Client: A tryptophan sits in a loop beside the charged helices of this site on a Vibrio tail fiber assembly protein. The target sequence is: MKNVDVETPEAQIIHEQVYFGHGEKQITLIWNGISDKPDPEGDWIEMHGPKPIMGRYYADQDGTWKPLSQENYELEILQVDEVRRNAYFQFVSPLIEEAKIKRDLIKTPEAIAEAEELDRQTLAARLKIQQEHPWPKLPDSA

My starting antibody Fv is: VH: EVQLQQSGAELVKPGASVKISCKASGYHFLPSPINWVKQSRGKSLEWIGYIRFLRAEINYNQRFKGKATLTVDKSSSTAYIQLNSLTSEDSAVYYCAREEDPYEGQFDYWGQGTSVTVSS VL: DIVMTQTTSSLSASLGDRVTISCRASQDISVLLNWYQQKPDGTVKLLLYYAKILQSGVPSRFSGSGSGTDYSLTISNLEPEDIATYYCQQSDSTPFTFGGGTKLEIK

Modelled complex:
Amino acid sequence: MKNVDVETPEAQIIHEQVYFGHGEKQITLIWNGISDKPDPEGDWIEMHGPKPIMGRYYADQDGTWKPLSQENYELEILQVDEVRRNAYFQFVSPLIEEAKIKRDLIKTPEAIAEAEELDRQTLAARLKIQQEHPWPKLPDSA
Amino acid sequence: EVQLQQSGAELVKPGASVKISCKASGYHFLPSPINWVKQSRGKSLEWIGYIRFLRAEINYNQRFKGKATLTVDKSSSTAYIQLNSLTSEDSAVYYCAREEDPYEGQFDYWGQGTSVTVSS
Amino acid sequence: DIVMTQTTSSLSASLGDRVTISCRASQDISVLLNWYQQKPDGTVKLLLYYAKILQSGVPSRFSGSGSGTDYSLTISNLEPEDIATYYCQQSDSTPFTFGGGTKLEIK
């Protein structure tokens, strides 16, 4: 369980969560088993489990999450790639350039130490970008 | 598990062409480039270029423009290098290698290599 | 093109030894340097990236150092499987370029 920190003053009873998907709106609903059950004629489908985190899925009548078409998936990859390229240019390239300036032009022991720290920050920034902008998952052949 | 499986060894005559395949599996191959690297006997590794599966984005080492043509087939997750007008200087082992992310230039998985022998 | 130089083309050492392999770039490559191991059968694998970060599955007896133009790979406590040729490669700019290789033999 992840998501929610603390704000449940009465966490005495944990009901089994029931997942619903909407066939047309591509949204999900978690039902706690206590409140009014979602209306089936509102195109809500009881799912066997949660919507997969990666990629785009629709709720199939059989209660399984089915991936969108291959073309839509490839478009999603292009969108992630553009976001990553922009983030690398904005957050990584300046660190590399600054490290080179400190190491090659300034050259004081302090500047060299700062360049080494910038090199470490470069790796951390690349990893952070990858974590924040993951590739969408291929539904069948990935 | 990441795998790059290359086609088998080639024995060819001067002036011919050869096409080497590299099938990618076990990872998100569409955004990741496939790089091609040449190694002549007893010599170092030479980078030929890369190609991405998505939209076939290509970057050639200028020394190999005209000699090598890189292509991909997304439906089979296969990258290809075609070598034209072969001479004895093209005799080498040719590797494919992936970059997990196109901005890193790190070849973290390599194919097994394909030996090309150009004999008179 | 950035020229990568490994001045030592071959090394001979005993099991358990520590060896250091040097690599020099013709210009600052900002630790964008990778090390590869090529076994005698031709199998190639990445050992280190960003000059000193170990690739997953690589033993800790491998380490790297350097910045700017001068880099090195150190192998501690040599084992028989370390018989290989070691290449450095810069990823600062295309064309990506490799050093000439250093062949390690164990007596």

Consultant: All structures and outcomes here are computed predictions, not experimental findings. Numbering runs sequentially along each chain. Binder residues carry VH or VL, and the rest, like that tryptophan, W135, are the target's.

Client: How would VL Y50K change engagement with the target?

Consultant: Predicted engagement is about unchanged, so the starting design remains the current lead. In CDR-L2, tyrosine rests against L123 and R126. Lysine gives that up and puts a positive charge near R126, and the contacts don't explain why this is tolerated.

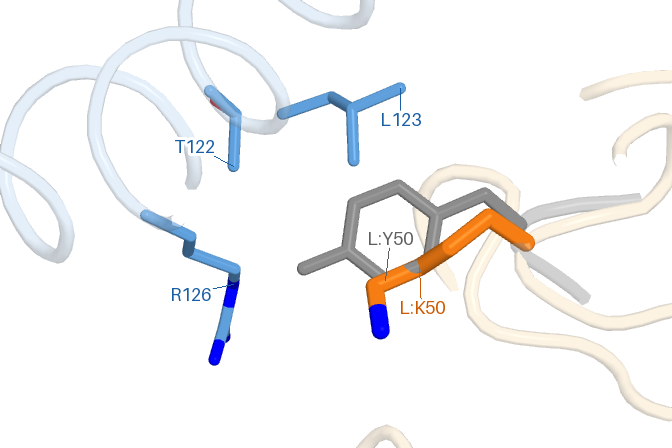
VL Y50K near T122, L123 and R126, with the old side chain gray, the new one orange and target residues blue. Here and below, any dashes link polar atoms that lie close in one sampled model; the description keeps to bonds found in a majority of the models.

Client: Does VH R52K/VL S30R sacrifice binding strength?

Consultant: Yes, predicted strength falls. In CDR-H2, lysine loses the arginine's salt bridge to D81, while the new CDR-L1 arginine only grazes I96, R103 and D119. The binder shifts, and VH E57 loses its bridge to R85. Either substitution could be responsible.

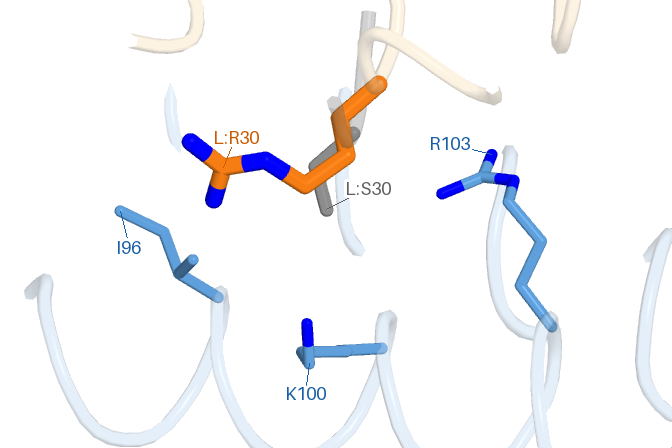
VL S30R near I96, K100 and R103.

Client: What is your best estimate for VH R52Y/VL D28Q?

Consultant: Weaker binding, by this estimate. Tyrosine hydrogen-bonds to D81, and VH R55 picks up the salt bridge. In CDR-L1, glutamine reduces the aspartate's bridge with R103 to a hydrogen bond and leaves K100 and D104, a plausible cost, though this step doesn't isolate it.

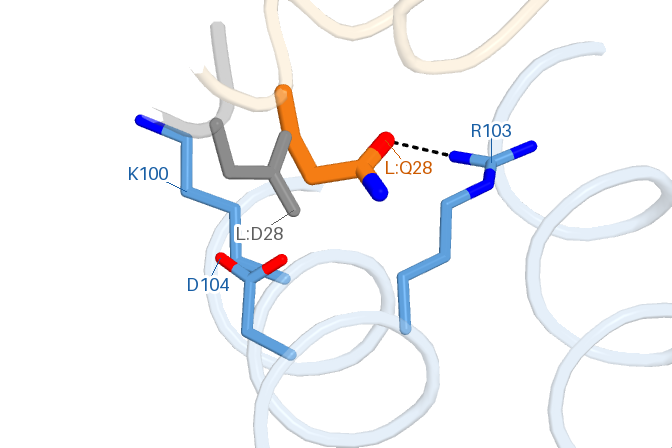
VL D28Q near K100, R103 and D104.

Client: How would VH R52N/R55K with VL I53V affect engagement?

Consultant: It stays much the same in the model. Asparagine makes no lasting contact, but VH K55 bridges to D81 while still touching L78, which may compensate. The smaller valine in CDR-L2 mostly withdraws from L123. The current lead stays.

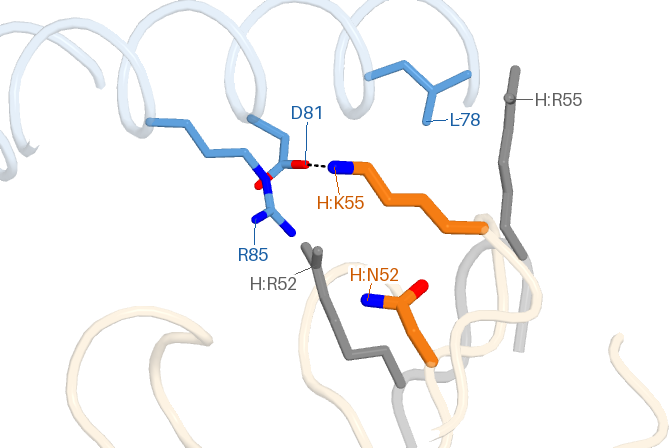
VH R55K/R52N near L78, D81 and R85.

Client: Does VL D28H cost strength?

Consultant: Yes, it is predicted to. Histidine lies against R103 but forms no salt bridge and loses the contacts with K100 and D104. As a lone substitution, it suggests that the aspartate suits this basic patch despite the acidic D104 nearby.

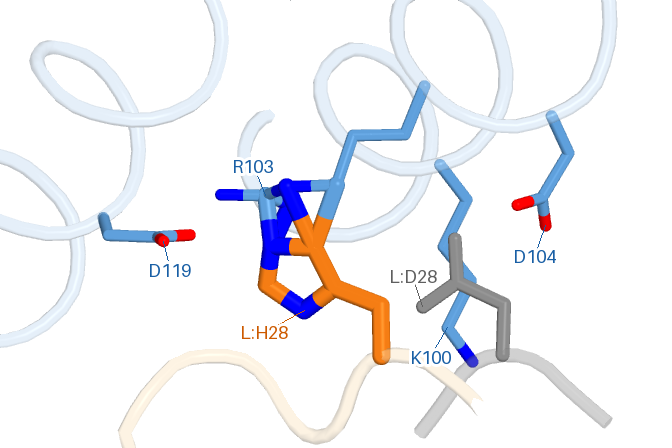
VL D28H near K100, R103, D104 and D119.

Client: Would you estimate that VH R52Q/Y103F strengthens, weakens or preserves binding?

Consultant: Preserves it, by this estimate, without displacing the current lead. In CDR-H3, phenylalanine keeps the ring against R85 and Y88 but lacks the hydroxyl that bonds to D81 and R85. The glutamine now hydrogen-bonds to both, and VH R55 bridges to D81, perhaps filling the gap.

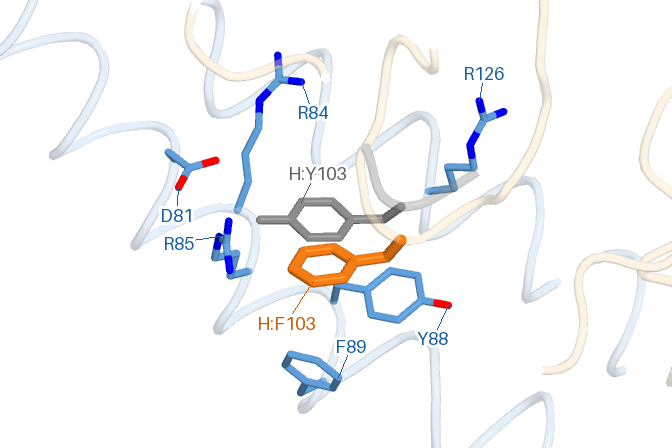
VH Y103F near D81, R84, R85, Y88 and R126.

Client: What would VH H28W do to engagement?

Consultant: Little is expected to change, so it isn't kept. This CDR-H1 histidine leans on W135, whereas the larger tryptophan lies against Y73 and L138, apparently an even trade.

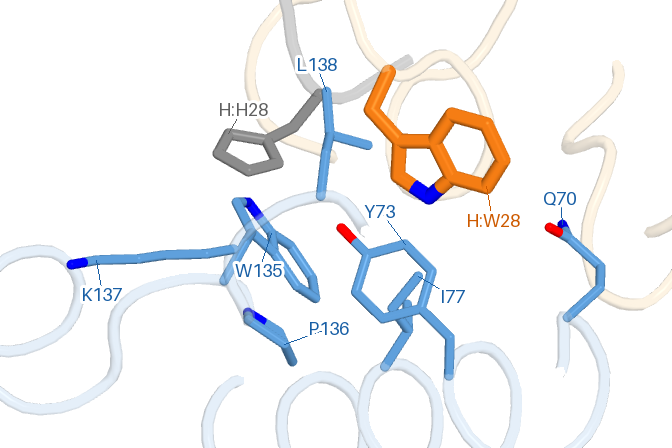
VH H28W near Y73, I77, W135 and L138.

Client: Does VH H28N sacrifice strength?

Consultant: No, predicted strength improves, and this becomes the current lead. Asparagine exchanges the W135 contact for a hydrogen bond to Y73, and also bonds to the P136 backbone. A small polar side chain seems to suit this edge better than either ring.

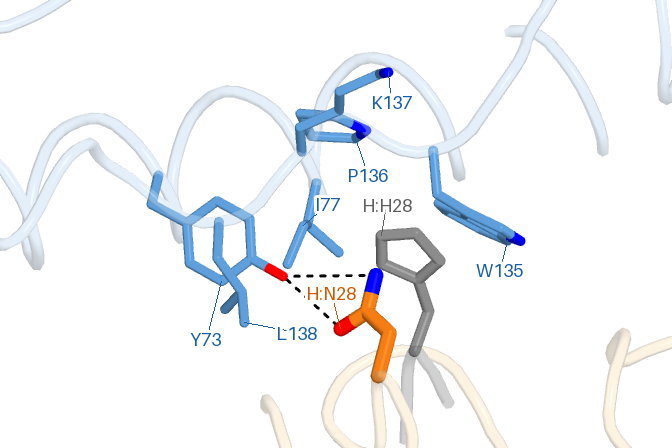
VH H28N near Y73, W135 and P136.

Client: What is your estimate for VH P31A with VL D28E/I53L?

Consultant: Binding weakens, by this estimate. In CDR-H1, alanine keeps the proline's contact with W135 but loses I77. Leucine still meets L123. Glutamate retains the R103 bridge but loses D104 and K100, including a backbone hydrogen bond. Charge alone may not suffice there, though the lost proline could also matter.

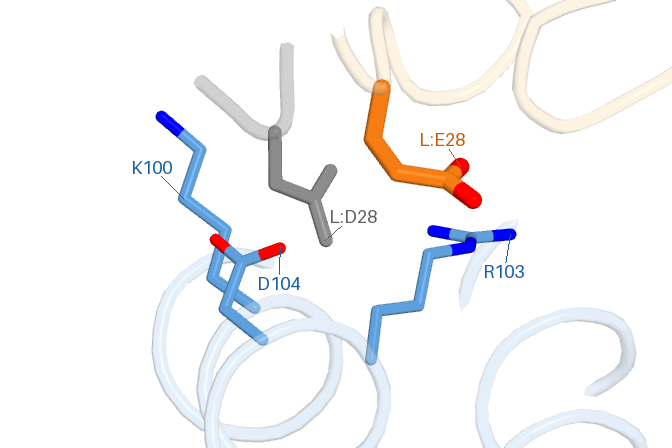
VL D28E near K100, R103 and D104.

Client: How would VL D28S alter engagement?

Consultant: It weakens in the prediction. Serine only brushes K100, R103 and D104, losing both the salt bridge and the backbone hydrogen bond. Being small and polar appears insufficient without the charge.

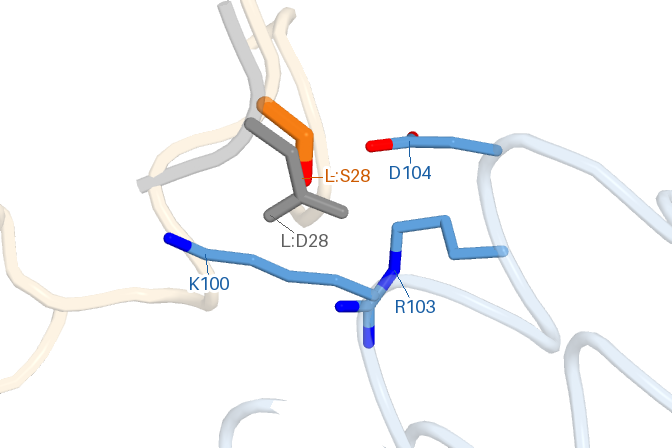
VL D28S near K100, R103 and D104.

Client: Is strength sacrificed with VH Y103N/VL D28Y?

Consultant: Yes, computed strength drops. Asparagine abandons the tyrosine's hydrogen bonds and its packing against R85 and Y88. The new VL tyrosine touches R103 but cannot replace the salt bridge. Both losses could contribute.

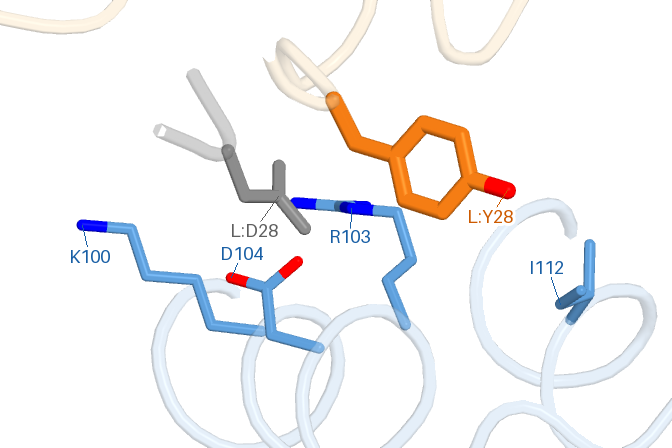
VL D28Y near K100, R103 and D104.

Client: And your best estimate for VH Y103F/VL S30T?

Consultant: Binding is preserved, by this estimate, and the current lead stands. Phenylalanine keeps R85 but loses Y88 and the hydrogen bonds. Threonine settles against I96 and K100, which serine only skims, possibly offsetting that loss.

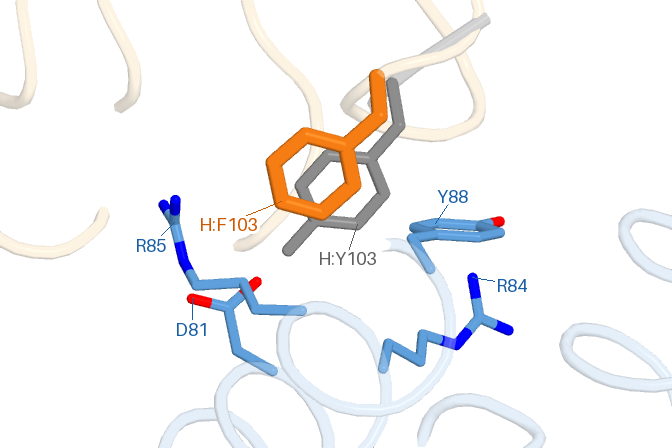
VH Y103F near D81, R84, R85 and Y88.

Client: How would VH L54I/VL L32D change engagement?

Consultant: Modelled engagement strengthens, and both substitutions enter the current lead. In CDR-H2, isoleucine keeps the leucine's contacts with E74, I77 and L78. In CDR-L1, a leucine that hardly reaches the target becomes an aspartate bridging to R126. That charge pair is the likelier cause, though it isn't tested alone.

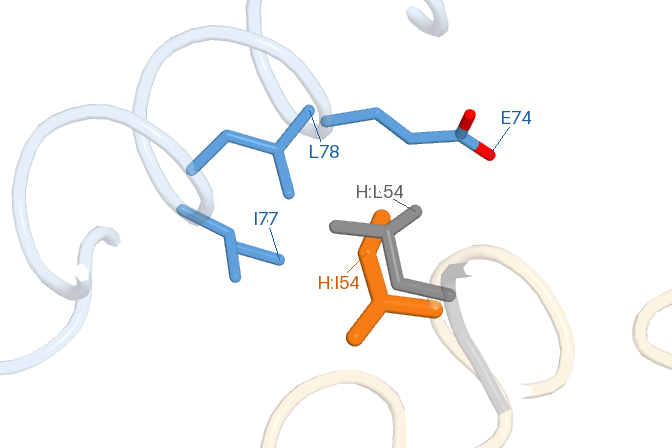
VH L54I near E74, I77 and L78.

Client: Does VH R55W give up strength?

Consultant: No, predicted strength holds, but the current lead is unchanged. Tryptophan rests on L78 just as arginine does, so the extra bulk seems to add nothing.

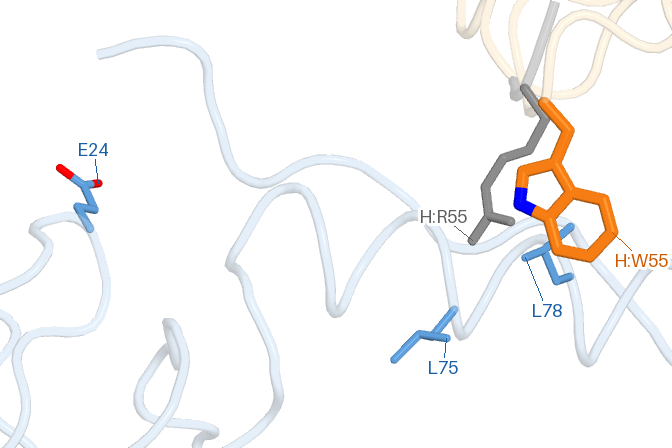
VH R55W near L75 and L78.

Client: What do you estimate for VH Y27D/I54L with VL V31I?

Consultant: Stronger binding, by this estimate, making it the current lead. In CDR-H1, aspartate reaches L138, where tyrosine has no stable contact. The restored leucine touches E74 and I77 but not L78. In CDR-L1, isoleucine extends the valine's D119 contact to T122 and L123. VH R55 gains bridges to D81 and E82, while VH N28 loses its hydrogen bonds. No single substitution can take the credit.

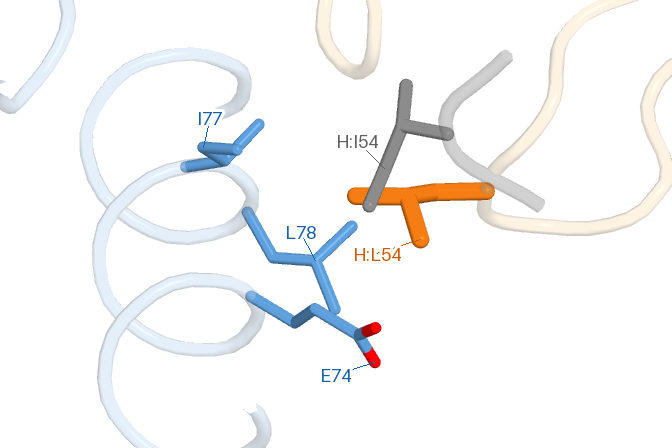
VH I54L near E74, I77 and L78.

Client: Which design is best overall?

Consultant: That one, with VH Y27D/H28N and VL V31I/L32D, is predicted to bind far better than the start, and its modelled interface is confident. Its sequence is: VH: EVQLQQSGAELVKPGASVKISCKASGDNFLPSPINWVKQSRGKSLEWIGYIRFLRAEINYNQRFKGKATLTVDKSSSTAYIQLNSLTSEDSAVYYCAREEDPYEGQFDYWGQGTSVTVSS VL: DIVMTQTTSSLSASLGDRVTISCRASQDISIDLNWYQQKPDGTVKLLLYYAKILQSGVPSRFSGSGSGTDYSLTISNLEPEDIATYYCQQSDSTPFTFGGGTKLEIK

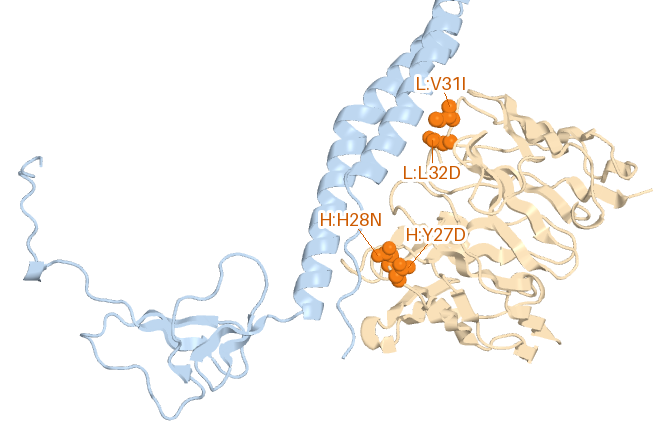
The whole final complex, with the target pale blue, the binder pale orange and side chains that differ from the start as orange spheres.

Client: So what does this target want from a binder?

Consultant: The predictions favor acids facing its basic residues: VL D28 at R103, VL D92 at K100, VL D32 and VH E104 at R126, and VH E100 and VH D101 at R84. The acidic D81 takes a positive partner from VH position 52 or 55.

They also favor nonpolar contact, with VH L30, VH P31 and VH L54 around I77, VL I31 at L123, and an aromatic ring at VH position 103 against R85. At VH position 28, asparagine does best of those tried, although its hydrogen bonds don't persist.

Above all, avoid replacing VL D28, since every design that does so has weaker predicted binding, even with glutamate. Tryptophan at VH position 28 or 55 brings no predicted gain.